The binder covers a largely helical surface of a histidine kinase from Anaerocolumna, where charged side chains lie among aromatic rings. The target shown may be just one domain of that protein, and the binder is an antibody Fv. Every complex here is a computer model, and every binding outcome is a prediction drawn from those models rather than a measurement.

Target sequence: MVNNMQEESLKIKQLEALEELYHYSQKLIPAIETVSGELRGNGQEDTDEYLKSILNGINWIIEVLNRTMDLVNVGEVIIDKEKINLVIHDLGEAIKGKNDEMIAEALTKEVLPFIVDSSIRAAVLTNQILN

Starting design: VH: EVQLQESGPSLVKPSQTLSLTCSVTGDSITDRSWSWIRKFPGNKLEYMGYILSERVIYYHPSLKSRISITRDTSKNQHYLQLSSVTTEDTATYYCANGRLSYWGEGTLVTVSA VL: DIVLTQSPATLSVTPGDSVSLSCRASQSVYNNLHWYQQKSHESPRLLIKYASTLMSGIPSRFSGSGSGTDFTLSINSVETEDFGMYFCQQSYGEPDTFGGGTKLEIK

Folding the sequences together gives this model.
Amino acid sequence: MVNNMQEESLKIKQLEALEELYHYSQKLIPAIETVSGELRGNGQEDTDEYLKSILNGINWIIEVLNRTMDLVNVGEVIIDKEKINLVIHDLGEAIKGKNDEMIAEALTKEVLPFIVDSSIRAAVLTNQILN
Amino acid sequence: EVQLQESGPSLVKPSQTLSLTCSVTGDSITDRSWSWIRKFPGNKLEYMGYILSERVIYYHPSLKSRISITRDTSKNQHYLQLSSVTTEDTATYYCANGRLSYWGEGTLVTVSA
Amino acid sequence: DIVLTQSPATLSVTPGDSVSLSCRASQSVYNNLHWYQQKSHESPRLLIKYASTLMSGIPSRFSGSGSGTDFTLSINSVETEDFGMYFCQQSYGEPDTFGGGTKLEIK
Repeated sequence: MVNNMQEESLKIKQLEALEELYHYSQKLIPAIETVSGELRGNGQEDTDEYLKSILNGINWIIEVLNRTMDLVNVGEVIIDKEKINLVIHDLGEAIKGKNDEMIAEALTKEVLPFIVDSSIRAAVLTNQILN
Repeated sequence: EVQLQESGPSLVKPSQTLSLTCSVTGDSITDRSWSWIRKFPGNKLEYMGYILSERVIYYHPSLKSRISITRDTSKNQHYLQLSSVTTEDTATYYCANGRLSYWGEGTLVTVSA
Repeated sequence: DIVLTQSPATLSVTPGDSVSLSCRASQSVYNNLHWYQQKSHESPRLLIKYASTLMSGIPSRFSGSGSGTDFTLSINSVETEDFGMYFCQQSYGEPDTFGGGTKLEIK
């Protein structure tokens, strides 16, 4: 039978990535709040550089979710690909427009809830299997 | 079990670049966060930074102009470079995982003429 | 940077005593506060993560409490193997920061 060591090895790798997604999200969530406040009027000399690093972190989360989508959505669709695409699009348009308020709004109203939901699902999946 | 081991020179001259390697065994470094920490004489610990991927890297602001953290997933290693060192960079250098639950043995680096 | 202030700097006790070590943060770190033990010539050892979660393999005489800015590491009935340095570390704000440490030593 071929269900087999390669499929189990892939699942182990997916769970490892989801565990790291959960832990990294704990740093990314407050960072999103901080940079959003900076964009809304508490700007610092390094705000643009900080935003870029946060955008790289968001992209990494999305890359992990794309690689683990079948595991994340087992039993019920939790992370909707269409919602992911909409969040990416809206954030991208705000960045392209160089509108700090719109970027902060996309980060706090769309990206942040998405990151929180993803991290909770990752925590559930990794705790259930690690127990 | 994950194990980490630092390697590199124990003596570096001022103005040179300190280069250390962390070798990880027992797990792949891919999709994991990896950190560098140093302990100064007098028991002061400083978090230096982490690497999660080639595009997701964090550096302590005071080190940002002189630090580089990189990795080679094919060798299962990550690296620290600290340029333009002074005697104030003398410390024991540790590598660790991102949650700091696994630490290397540490390596003392002395910066001296 | 979020400053962590540990007190006392040194705590001299007799084995069997119960002790509390304090860590105070300059701003709220919520529960993102972790405790480490470091003995001479050893690497730091994570004892407690997220203020109160005891790591696997750590004796139950260790416990952690607190949230926000005020945190406590408690050791019930100190044993001779417990002497050494204790550090707190916060992971809420970047950069992560460590406290200055408390030395637990035999009286």

H: and L: mark the binder's heavy and light chains, each numbered sequentially rather than by an antibody scheme. Residues without a prefix, such as the histidine H23, belong to the target. Each design is made from the working design, the best so far, and compared with it.

What happens with H:R32→Q in CDR-H1 and L:Y92→D in CDR-L3?

The design ranks far worse. H:R32 lies against E16 and forms a salt bridge with E19, which neutral glutamine cannot do, while L:Y92 only grazes P30. The variant has no reliable modeled pose, and either mutation could be responsible.

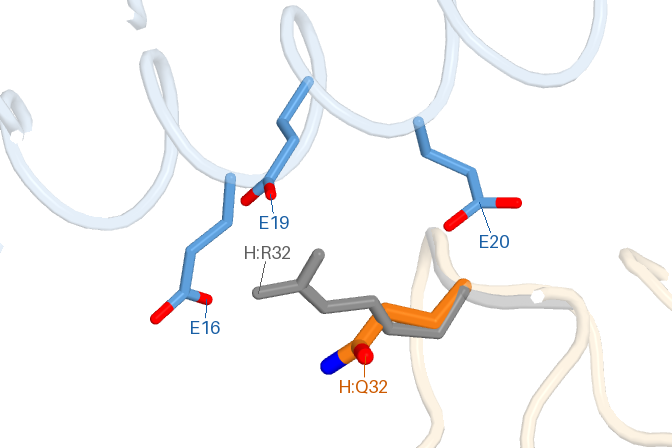
H:R32→Q beside E16, E19 and E20, with the old side chain gray, the new one orange and target residues blue. In every panel, a dashed line is a polar contact in that particular model; only those that persist from model to model count as bonds in the text.

How do L:Y92→V and L:D96→Y fare together in CDR-L3?

They underperform by a wide margin in silico, leaving the binder's placement uncertain. Tyrosine removes the negative charge with which L:D96 pairs with K27. That is a plausible cost, though it cannot be separated from the smaller side chain near P30.

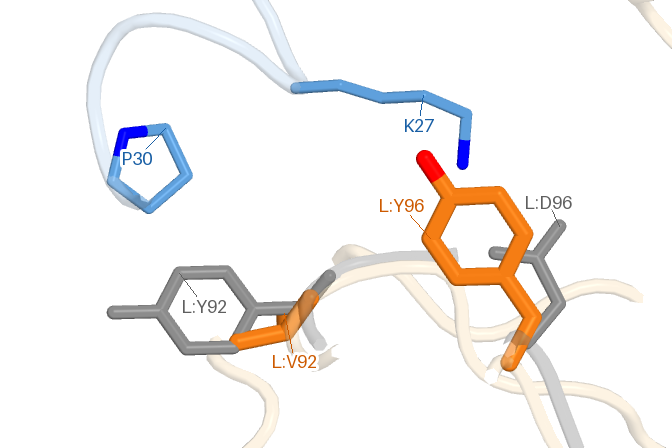
L:D96→Y and L:Y92→V with K27 and P30.

What if L:Y92→V is paired with H:D27→K in CDR-H1?

This also ranks far worse. H:D27 sits near the like-charged E16, so a lysine might be expected to help, but no dependable pose emerges to show whether it does. The shared valine is a suspect, though it is never tested alone.

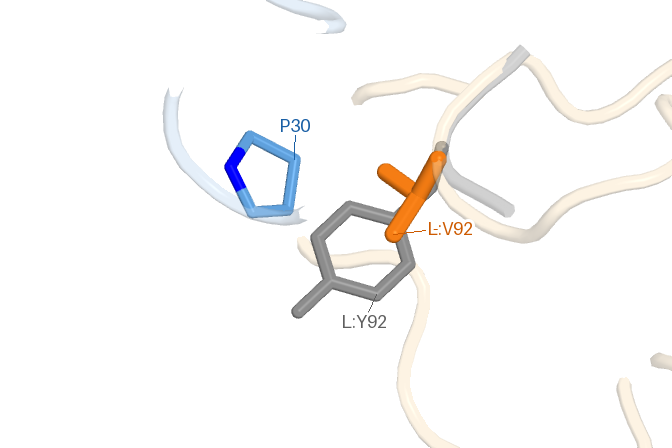
L:Y92→V next to P30.

Where do H:V56→L in CDR-H2 and L:S91→R in CDR-L3 lead?

They lead to a much worse ranking. H:V56 nestles against Y24, N56 and W60, and L:S91 has a backbone hydrogen bond with K27. Leucine may crowd the first site, and arginine may be repelled at the second, but the model is too uncertain to tell.

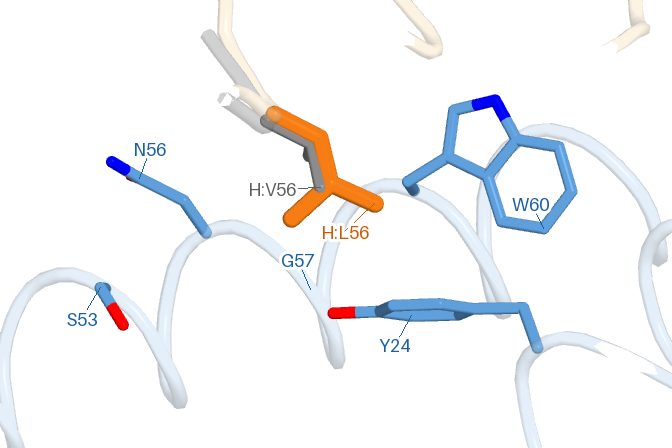
H:V56→L among the target's Y24, S53, N56, G57 and W60.

What does H:S53→N in CDR-H2 do by itself?

It underperforms heavily in silico. The serine only brushes W60, yet with asparagine the complex has no trustworthy pose. So faint a contact does not explain the result.

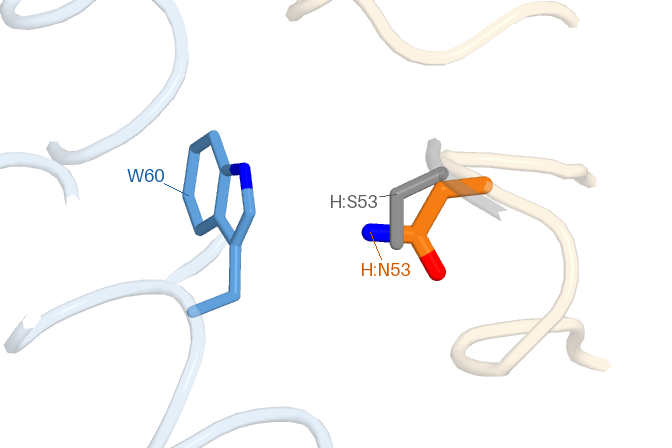
H:S53→N near W60.

And H:L52→V, in the same loop?

The design ranks far worse, again without a convincing pose. H:L52 rests against E20, Y24 and W60. Valine is also hydrophobic, but it is shorter and branches closer to the backbone, so it probably fills the space by the two rings less well.

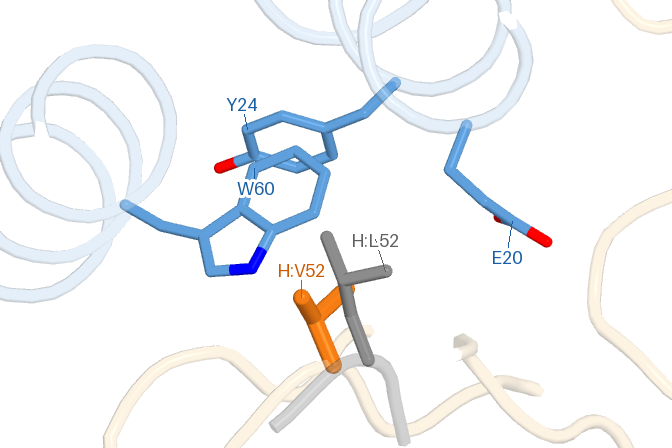
H:L52→V with E20, Y24 and W60.

How about L:Y50→F in CDR-L2 with L:Y92→I?

The pair ranks much worse, and its binding mode is unresolved. One mutation removes a hydroxyl near H23, and the other replaces a ring near P30 with a branched chain. Both original contacts are light and offer little explanation. The starting design remains the working design.

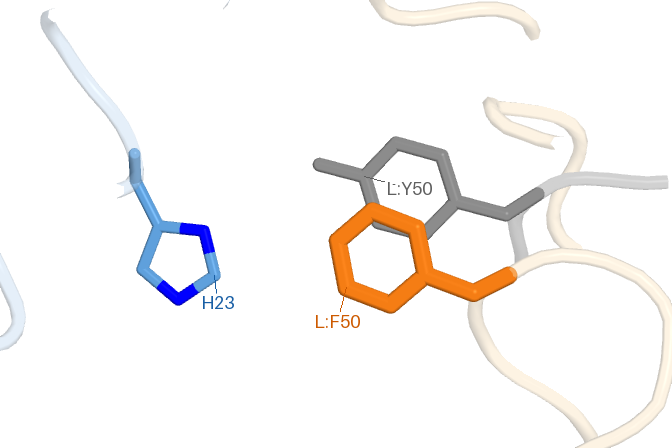
L:Y50→F beside H23.

What comes of combining H:S53→N with H:R99→L in CDR-H3?

This design far outperforms the start in silico. H:R99 had a salt bridge with E19 and a hydrogen bond to H23. Leucine gives up both and lies against E19, E20 and H23, while H:N53 only skims W60 and E63.

The pose shifts. L:K49 now pairs with E19, L:Y50 meets Y22, and H:S33 gains a hydrogen bond to E20. Meanwhile H:R32 trades its E19 salt bridge for one with E16, H:L52 leaves E20, and H:D31 leaves A17.

Since H:S53→N alone ranks far worse, leucine appears to make the difference, at least alongside that asparagine. A compact nonpolar side chain may let the binder settle differently while another residue balances the charge of E19. Both mutations enter the working design.

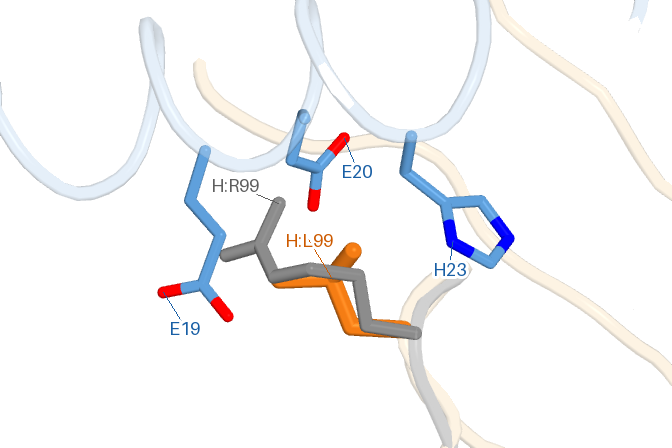
H:R99→L with E19, E20 and H23.

What is the effect of H:R32→K?

It ranks better. Lysine keeps the salt bridge with E16, although it sits near the like-charged K13. Elsewhere, L:N32 gains a hydrogen bond to Q26, L:Y92 settles against Q26, and H:K64 pairs with E49, while L:S91 loses its backbone bond with K27. The benefit may come from this wider adjustment, since the local contacts do not account for it. The mutation is carried forward.

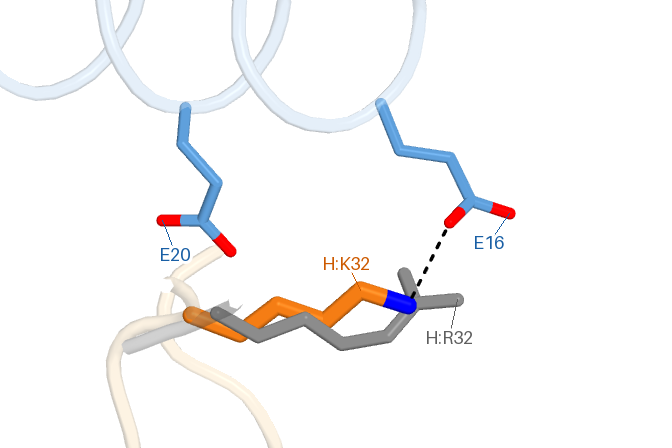
H:R32→K near E16 and E20.

How does the design respond to H:S33→Q in CDR-H1 and H:Y50→K in CDR-H2?

It ranks far worse. Glutamine keeps the serine's hydrogen bonding to E20 and extends that contact. H:Y50 lay against both Y24 and K27, whereas lysine retains only K27, a residue of its own charge. H:Y58 picks up Y24, but links to N56, E49 and Q26 are lost. Removing the ring may outweigh the extra contact with E20, though neither mutation is isolated.

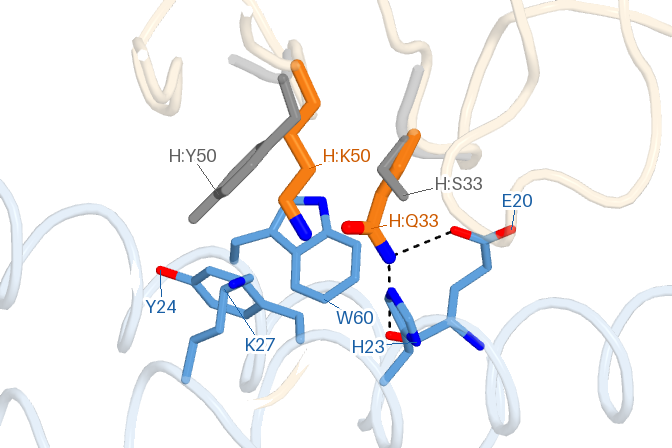
H:S33→Q and H:Y50→K with E20, H23, Y24, K27 and W60.

What about H:S33→K together with H:R55→N in CDR-H2?

The result is a large underperformance in silico. Despite its opposite charge, lysine loses the serine's hydrogen bonds to E20 and only grazes E20 and K27. H:N55 preserves the arginine's contacts with N56, including the backbone bond. H:Y50 comes away from Y24 and K27, and H:D27 loses a salt bridge with K13. Both substitutions at H:33 are longer than serine and may strain this region, but each comes with a second mutation.

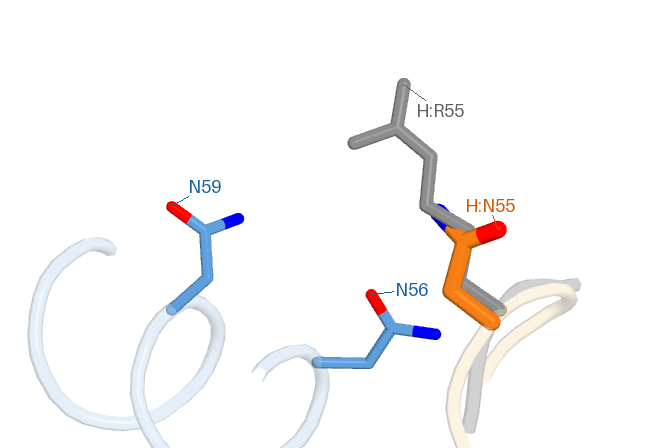
H:R55→N beside N56 and N59.

What follows from H:K32→F?

The design ranks worse. Phenylalanine still touches E16 and removes the like-charge pairing with K13, but it cannot form a salt bridge. Light-chain contacts with Q26 also disappear, and new links from H:D31 to K13 and L:S91 to K27 apparently do not compensate. Both lysine and arginine pair with E16, which suggests that positive charge suits this position.

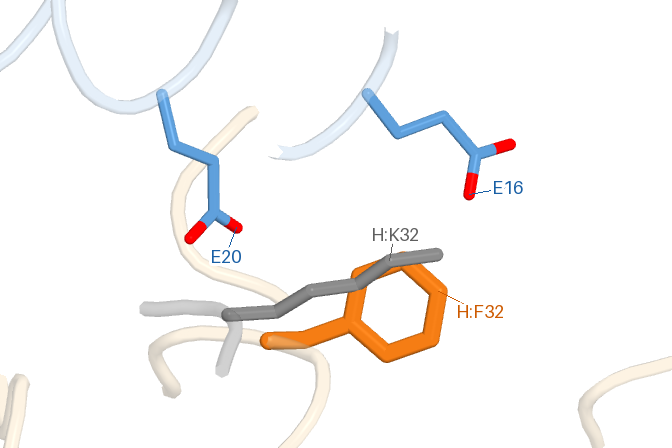
H:K32→F near E16 and E20.

How does L:G93→I in CDR-L3 compare?

It ranks about the same. Glycine's backbone hydrogen bond with the Q26 backbone gives way to a nonpolar contact with P30. H:G98 and L:Y50 gain hydrogen bonds to H23, while other links to K13, E20 and Q26 are lost. The exchanges seem to cancel, and the working design keeps glycine.

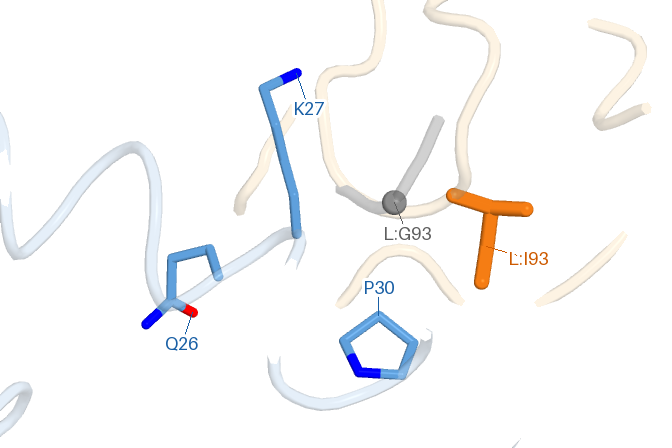
L:G93→I with Q26, K27 and P30.

What happens with L:K49→P in the framework and L:Y50→R beside it?

The pair underperforms by a wide margin in silico. L:K49 supplied a salt bridge with E19, and L:Y50 rested against Y22 and Q128. Neither replacement holds a lasting contact with the target. Losing these neighboring supports probably matters, and proline may also distort the backbone, but the effects cannot be separated.

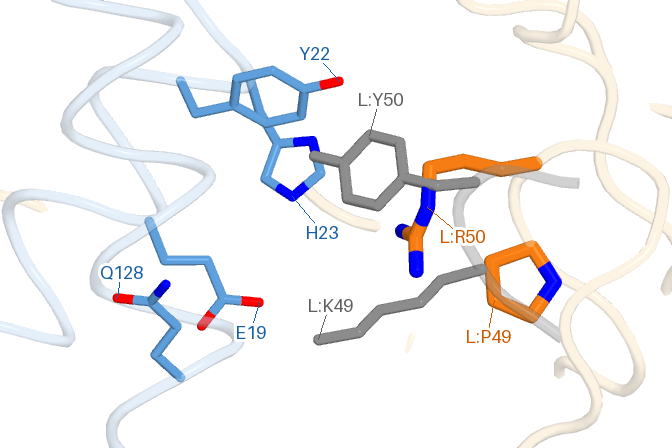
L:K49→P and L:Y50→R with E19, Y22, H23 and Q128.

Which design comes out best overall?

The one carrying H:R32→K, H:S53→N and H:R99→L. It ranks far better than the start, and its interface is predicted with confidence.

Final design: VH: EVQLQESGPSLVKPSQTLSLTCSVTGDSITDKSWSWIRKFPGNKLEYMGYILNERVIYYHPSLKSRISITRDTSKNQHYLQLSSVTTEDTATYYCANGLLSYWGEGTLVTVSA VL: DIVLTQSPATLSVTPGDSVSLSCRASQSVYNNLHWYQQKSHESPRLLIKYASTLMSGIPSRFSGSGSGTDFTLSINSVETEDFGMYFCQQSYGEPDTFGGGTKLEIK

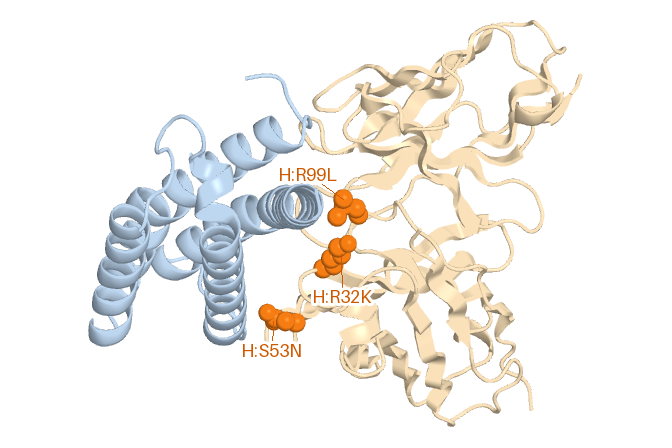
The whole final complex, with the target pale blue, the binder pale orange and side chains that differ from the start as orange spheres.

What does this target want from a binder?

The predictions favor hydrophobic contact among well-placed charges. Leucine at H:99 lies against E19, E20 and H23, while H:Y50, H:L52 and H:V56 cover Y24 and its surroundings, including W60. On the light chain, L:Y50 meets Y22 and Q128, and L:Y92 meets Q26 and P30.

Around these, the best model places lysines at H:32, L:49 and H:64 opposite E16, E19 and E49, and aspartates at H:27, H:31 and L:96 opposite K13, R67 and K27. Small, polar H:S33 hydrogen-bonds to E20, and L:N32 does the same with Q26. L:93 accepts either glycine or isoleucine.

Single mutations argue against shortening H:L52, putting phenylalanine at H:32, or introducing H:N53 without H:L99. Paired mutations argue more tentatively against lengthening H:S33, replacing the interface tyrosines, or removing the charges at L:49 and L:96.